# Reading a minibinder's interface with FliG

The surface this binder covers is a mostly helical patch of its target, a FliG C-terminal domain-containing protein from Marispirochaeta. The patch mixes small and nonpolar side chains with arginines and glutamates.

Target sequence: MTRKSPFPERELARLLMALPRIEIQNRLLKVSDRELALAMLNLDENERSGIYAAVSPEKIRRLREELSMLRRLRLHREDYLTALARVISVLEGRPYTEVLRSYIRPRGRRPG

Starting binder, 74 residues: SEEEDEALAEQAEEIMRSIAERVGLNGDEFLKFLKSLPDEEKAAVTRNFLASDEVTPEERAVLEAYLERVEARI

Backbone model:
Amino acid sequence: MTRKSPFPERELARLLMALPRIEIQNRLLKVSDRELALAMLNLDENERSGIYAAVSPEKIRRLREELSMLRRLRLHREDYLTALARVISVLEGRPYTEVLRSYIRPRGRRPG
Amino acid sequence: SEEEDEALAEQAEEIMRSIAERVGLNGDEFLKFLKSLPDEEKAAVTRNFLASDEVTPEERAVLEAYLERVEARI
């Protein structure tokens, strides 16, 4: 029995195992290769295979190039979490703003 | 026949393993994941591969035959 995780990367992994490949493929059309590669950064190989099996070989090649480039960049955590929220949003069918509020809090807007 | 279906499945799986390696994946890990899928999911993966320019004409013929057999079982 799978419990819903408070960590967004674990929620993504759960969705990749729960949804059929065709649904994942269709929903991922709404996100860019860069957003998807960012969302994949903390997935293990088996979890990443859930995406690779849902997309074309050409997209796999592009995603691997994006991942290679991202490893050379000094990534901002907010960029990672934003991309992760967008991917979760399209996979769950929930509005992006609801997903963002669940995992990402604006910096400096809530003093004290 | 059942033996022909098994041979076709093995051939199709090896083709998809090979394509996965050509695009930079670990083919064995990808194949392990593919084998874990039910037929409906295997059909979806096969369709994604058939839509690709990475597939040679000879590979395409095998994958198309495989897809027809998988879809007949669903």

Every structure and outcome here is computed rather than measured, and may be mistaken.

## G24->K, F33->H, E41->M, D53->Q

Problem: What would you expect from these mutations to the starting binder?

Solution: Expect much weaker binding. No reliable pose emerges. Originally, F33 lies against target S49, G50 and A53, and E41 pairs with target R21, while the backbones of G24 and D53 hydrogen-bond to target R64 and E58. Any of the changes could be responsible.

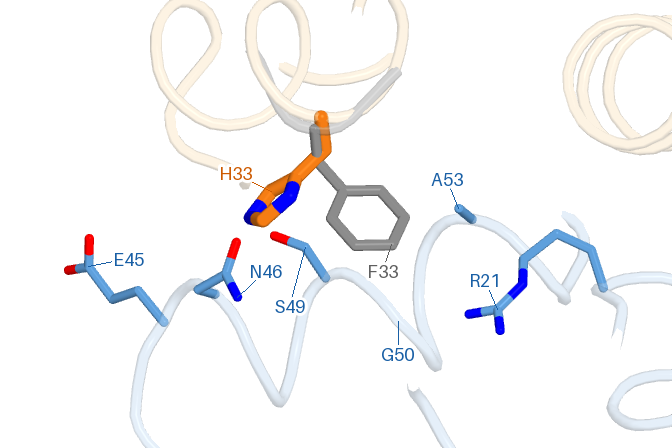
F33->H, overlaid on the earlier pose near target S49, G50 and A53, with old side chains gray, new ones orange and target residues blue. Dashes in these pictures mark polar contacts in a single prediction; the text follows the consensus of the predictions, so the two can differ.

## R22->M, G24->P, S52->T, E54->I

Problem: Do these mutations favour binding or disfavour it?

Solution: They strongly disfavour it, by prediction, and the pose is uncertain. Isoleucine cannot reproduce E54's salt bridge to target R61, and proline may distort the G24 loop, but neither is tested alone.

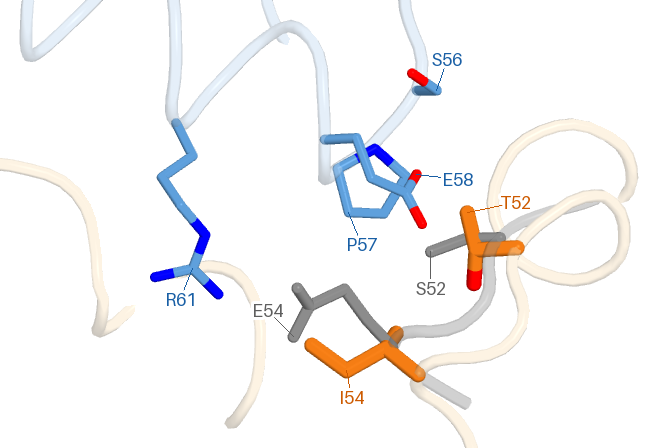
E54->I and S52->T, overlaid on the earlier pose near target P57, E58 and R61.

## I19->T, F33->Y

Problem: Does this pair make a better binder?

Solution: No, a worse one in the model. T19 still touches target P57, and Y33 keeps the ring's packing while adding a hydrogen bond to target R21. The contacts don't explain the decline, though both mutations add polarity.

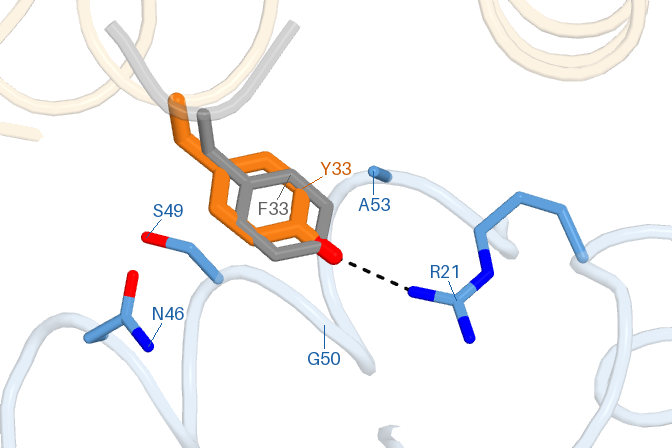
F33->Y beside target R21, S49, G50 and A53.

## V23->Q, L37->W, N48->M, F49->I

Problem: What would you expect with these substitutions?

Solution: Expect far weaker binding, with no dependable pose. V23 normally nestles among target P57, I60 and R61, and N48 hydrogen-bonds to target Q25 and the A54 backbone. Making a greasy contact polar and a polar one greasy may spoil both.

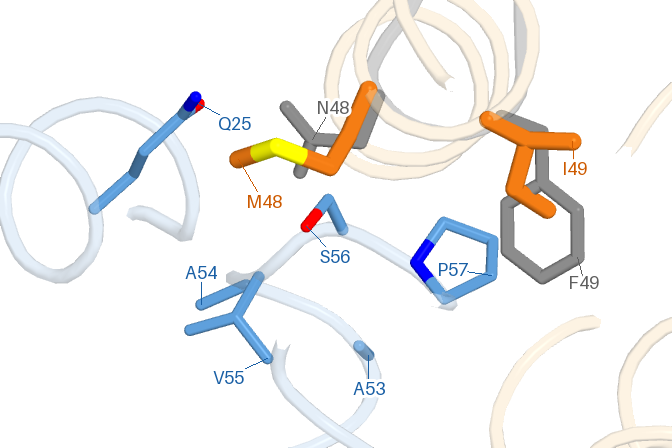
N48->M and F49->I, overlaid on the earlier pose near target Q25 and P57.

## L25->Q, F30->L, E41->W, S52->K

Problem: Does this set favour binding or disfavour it?

Solution: It is predicted to disfavour it heavily, and the binder cannot be placed reliably. The set removes F30's ring from target Y52 and A53, E41's charge from target R21, and S52's hydroxyl from target E58. Their separate costs are unknown.

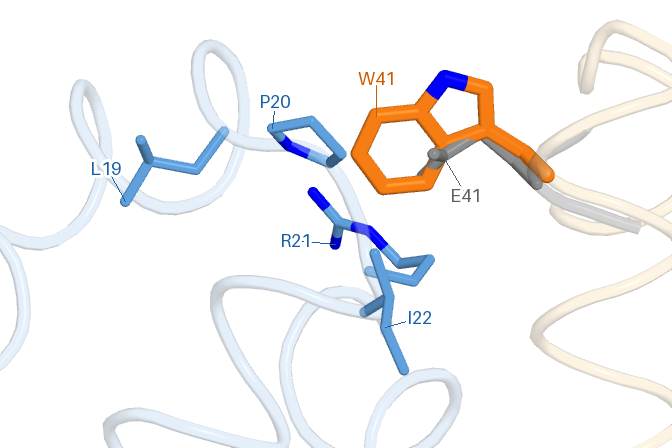
E41->W, overlaid on the earlier pose near target P20 and R21.

## E41->N

Problem: Does this single mutation make a better binder?

Solution: No, a far worse one is predicted. Asparagine keeps the hydrogen bond to target R21's backbone but gives up the salt bridge and the contact with target P20. New contacts from binder A44 and N48 to target Q25 apparently don't compensate in this setting.

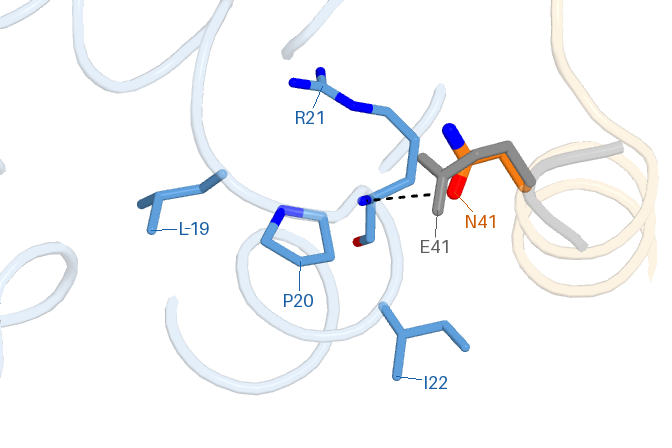
E41->N beside target P20 and R21.

## L37->V, E54->A

Problem: What would you expect from shortening these side chains?

Solution: Expect much weaker binding, without a trustworthy pose. L37 has no consistent target contact, whereas E54 touches target P57 and pairs with target R61. The missing salt bridge is a plausible cause, though L37 could support the binder's own fold.

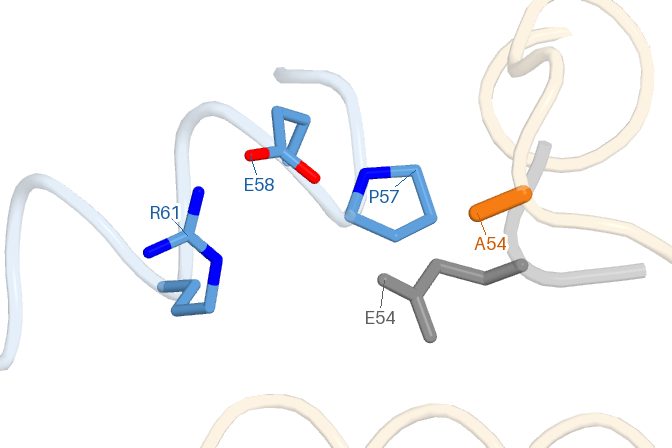
E54->A beside target P57, E58 and R61.

## D53->K

Problem: Does this charge reversal favour binding or disfavour it?

Solution: It favours it, by prediction, and becomes the best design so far. The backbone hydrogen bond to target E58 survives, and a negative side chain no longer sits beside that glutamate. No new salt bridge appears, so relief of repulsion is the likely reason.

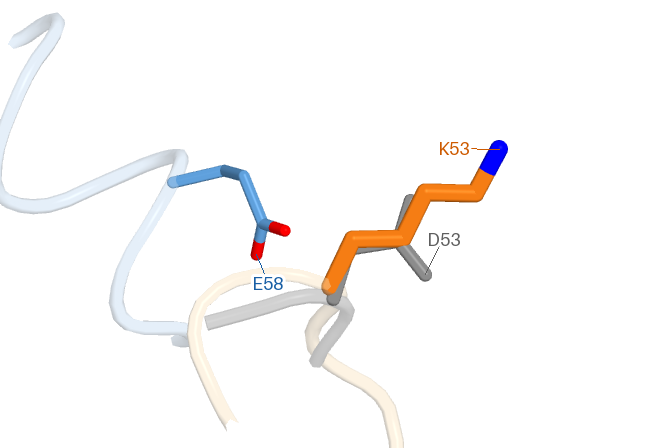
D53->K beside target E58.

## E41->I, N48->T

Problem: Does adding these to the K53 design make a better binder?

Solution: No, a much worse one in the model, with no settled pose. Isoleucine offers target R21 no polar partner, and threonine may be too short for N48's hydrogen bonds to target Q25 and A54.

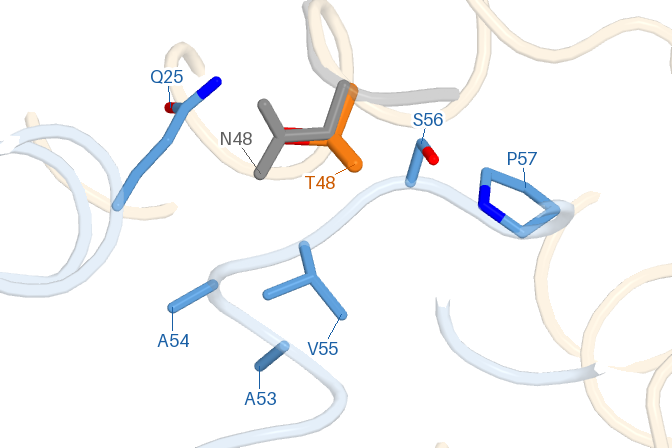
N48->T, overlaid on the earlier pose near target Q25, A54 and V55.

## E41->N with K53 present

Problem: What would you expect from this mutation in the new background?

Solution: Expect far weaker binding again. N41 touches target R21 and bonds to its backbone, but the salt bridge and target P20 contact vanish. K53 does not offset the change.

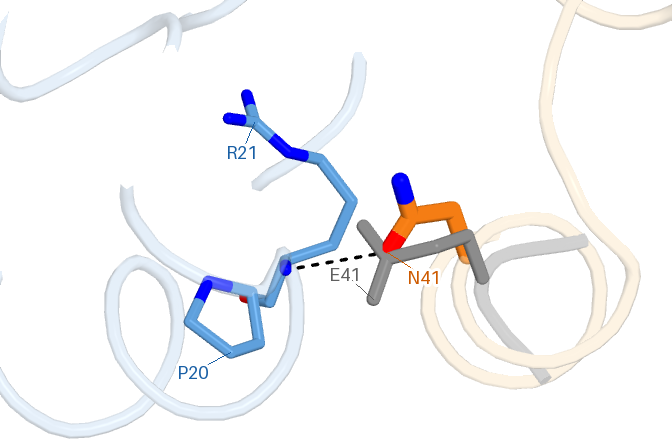
E41->N beside target P20 and R21.

## R22->K, L25->F, E41->K, K53->V

Problem: Do these mutations favour binding or disfavour it?

Solution: They sharply disfavour it in the prediction, which yields no firm pose. K41 would bring positive charge to target R21, and F25 more bulk to target Y52, I60 and R64. Either might contribute, as might the other changes.

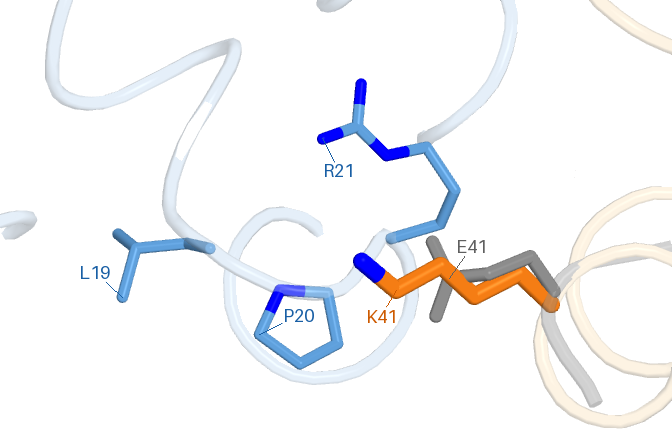
E41->K, overlaid on the earlier pose near target P20 and R21.

## E29->P, A44->Q

Problem: Does this combination make a better binder?

Solution: Yes, by prediction, and it becomes the best design so far. A44 only grazes target R21 and I22; the longer glutamine rests on both and hydrogen-bonds to target Q25. P29 meets target E45, where E29 has no lasting contact. Binder F33 also reaches target M17, while N48 loses target A54 and V55. The added reach may explain the gain, but neither mutation can claim it alone.

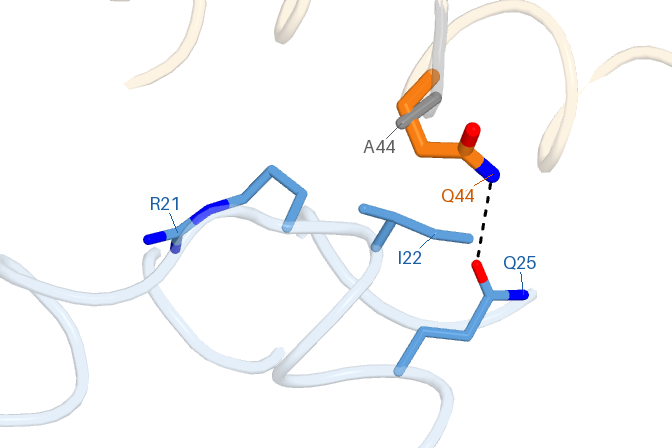
A44->Q beside target R21, I22 and Q25.

## V23->D, G24->L

Problem: What would you expect from changing these neighbours?

Solution: Expect much weaker binding, with the pose unresolved. Aspartate puts charge where valine covers target P57, I60 and R61. Leucine may also resist the loop shape that lets G24's backbone bond to target R64.

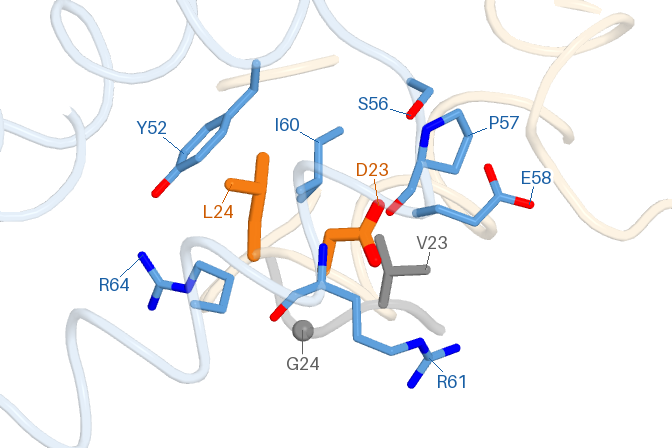
V23->D and G24->L, overlaid on the earlier pose near target P57, I60, R61 and R64.

## F33->M

Problem: Does this mutation favour binding or disfavour it?

Solution: Neither, the model suggests, so F33 stays. Methionine keeps target S49 and G50 but loses M17, R21 and A53. Binder Q44 also leaves target R21, while binder L37 reaches it and P29 gains target N46. These shifts may roughly cancel.

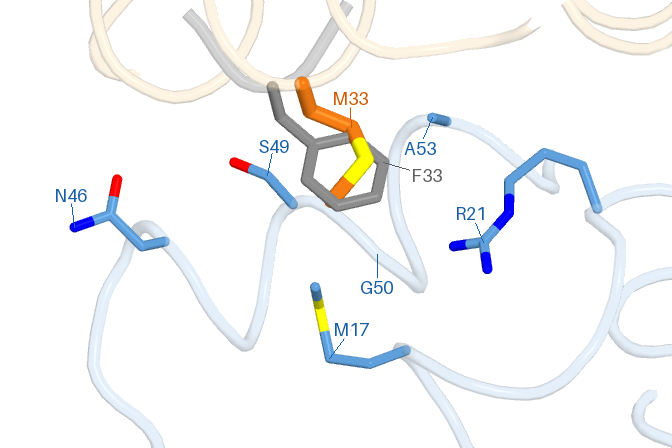
F33->M among target M17, R21, S49, G50 and A53.

## I19->V, L25->Y, E41->W, Q44->I

Problem: Do these substitutions make a better binder?

Solution: No, a far worse one is predicted, with no credible pose. W41 and I44 cannot reproduce the salt bridge to target R21 and the hydrogen bond to target Q25, and Y25 may crowd target Y52. The causes remain entangled.

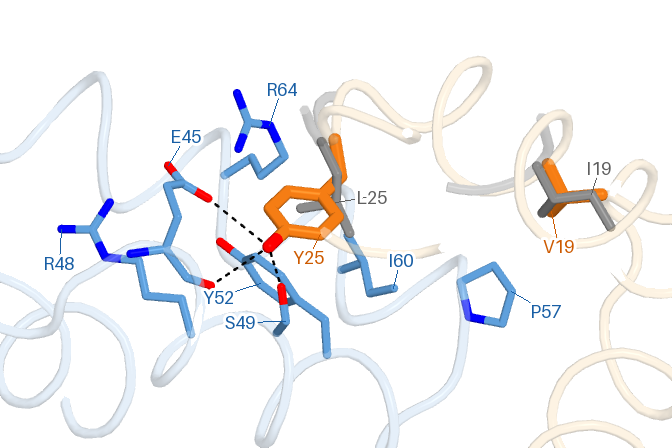
L25->Y and I19->V, overlaid on the earlier pose near target Y52, P57 and I60.

## S52->E

Problem: What would you expect from this one substitution?

Solution: Expect much weaker binding. E52 still touches target P57, but serine's hydrogen bond to target E58 is gone. Binder K53 loses its backbone bond to E58 too, and E54 slips off P57. A longer, negative side chain beside E58 probably displaces the loop.

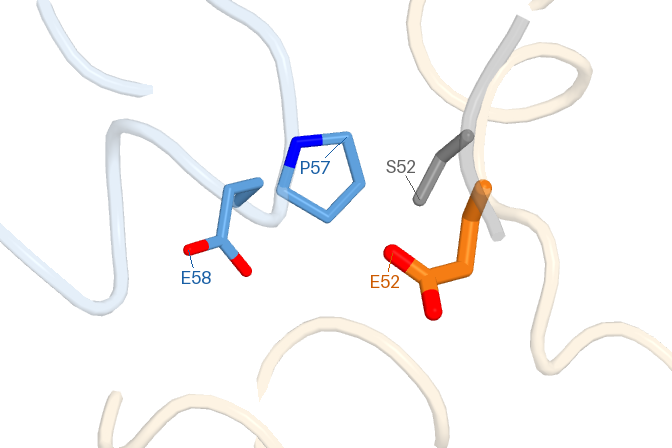
S52->E beside target P57 and E58.

## E21->D, L25->A, P38->S, E41->N

Problem: Does this set favour binding or disfavour it?

Solution: It is predicted to favour it, and becomes the best design so far. A25 keeps target Y52 but releases I60 and R64, N41 again lacks the salt bridge, and D21 and S38 make no persistent target contact. Meanwhile, binder F30 gains a backbone hydrogen bond to target S49, and L37 and V45 settle against target R21. The binder may seat differently, making the salt bridge dispensable. No single mutation earns the credit, but E41->N's effect seems to depend on its company.

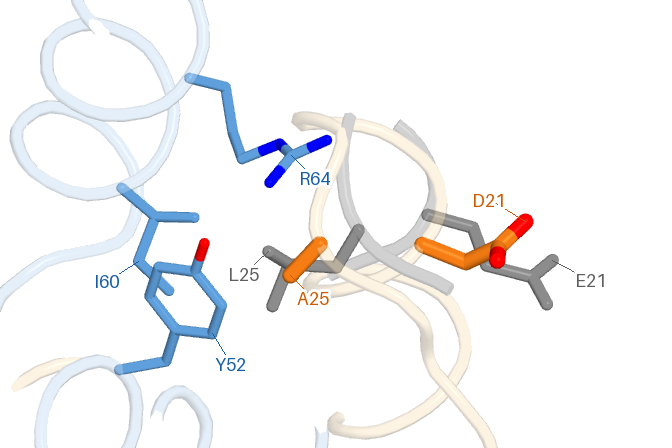
L25->A and E21->D with target Y52, I60 and R64.

## P29->W, N48->Q

Problem: Do these larger side chains make a better binder?

Solution: No, a much worse one by prediction, with no secure pose. P29 fits against target E45 and N46, while N48 bonds to target Q25 and touches V55. Either replacement may be too large for its place.

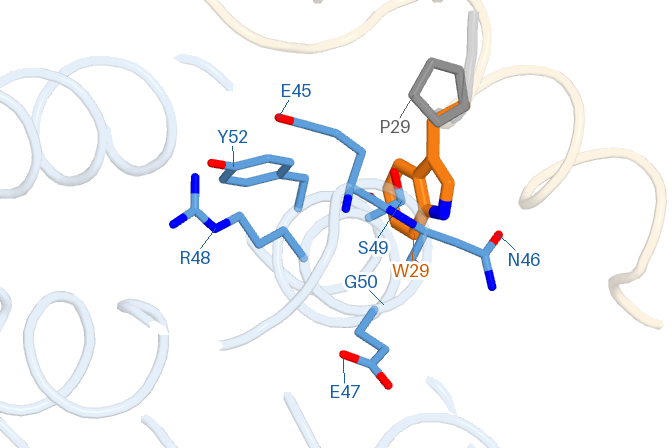
P29->W, overlaid on the earlier pose near target E45 and N46.

## What the target wants

The best design overall carries E21->D, L25->A, E29->P, P38->S, E41->N, A44->Q and D53->K. It has a confidently modelled interface and is predicted to bind far better than the start.

Final binder: SEEEDEALAEQAEEIMRSIADRVGANGDPFLKFLKSLSDENKAQVTRNFLASKEVTPEERAVLEAYLERVEARI

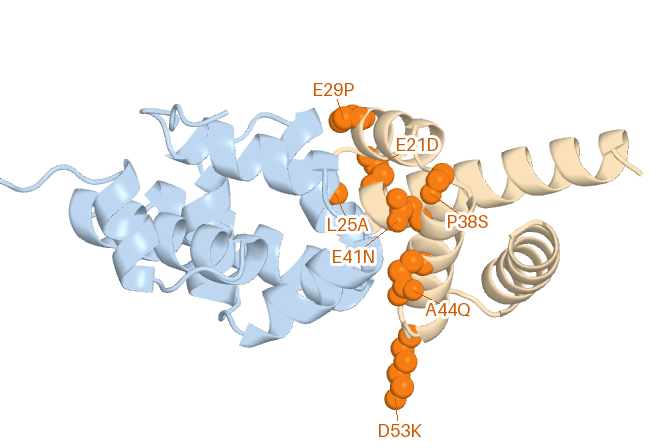
The final complex, with the target pale blue, the binder pale orange and side chains that differ from the start as orange spheres.

The predictions favour nonpolar cover for target P57 from binder I19, V23 and F49, and for the target helix around A53 from F30, F33 and V45. Methionine also serves at binder position 33. Compact G24, A25 and P29 meet target R64, Y52 and E45 respectively, though their evidence comes from combined mutations.

Around target R21 and Q25, the predictions favour hydrogen-bonding side chains at binder positions 41, 44 and 48. Glutamate is preferred at 41 in the earlier backgrounds; asparagine succeeds only with its accompanying changes. Beside target E58, they favour a small hydroxyl at binder 52 and lysine at 53, with E54 retained for target R61.

The clearest thing to avoid is negative charge at binder positions 52 and 53. Polar replacements at 19 and 23, and bulky ones at 24, 25, 29 and 41, also appear only in candidates predicted to bind worse, although none is tested alone.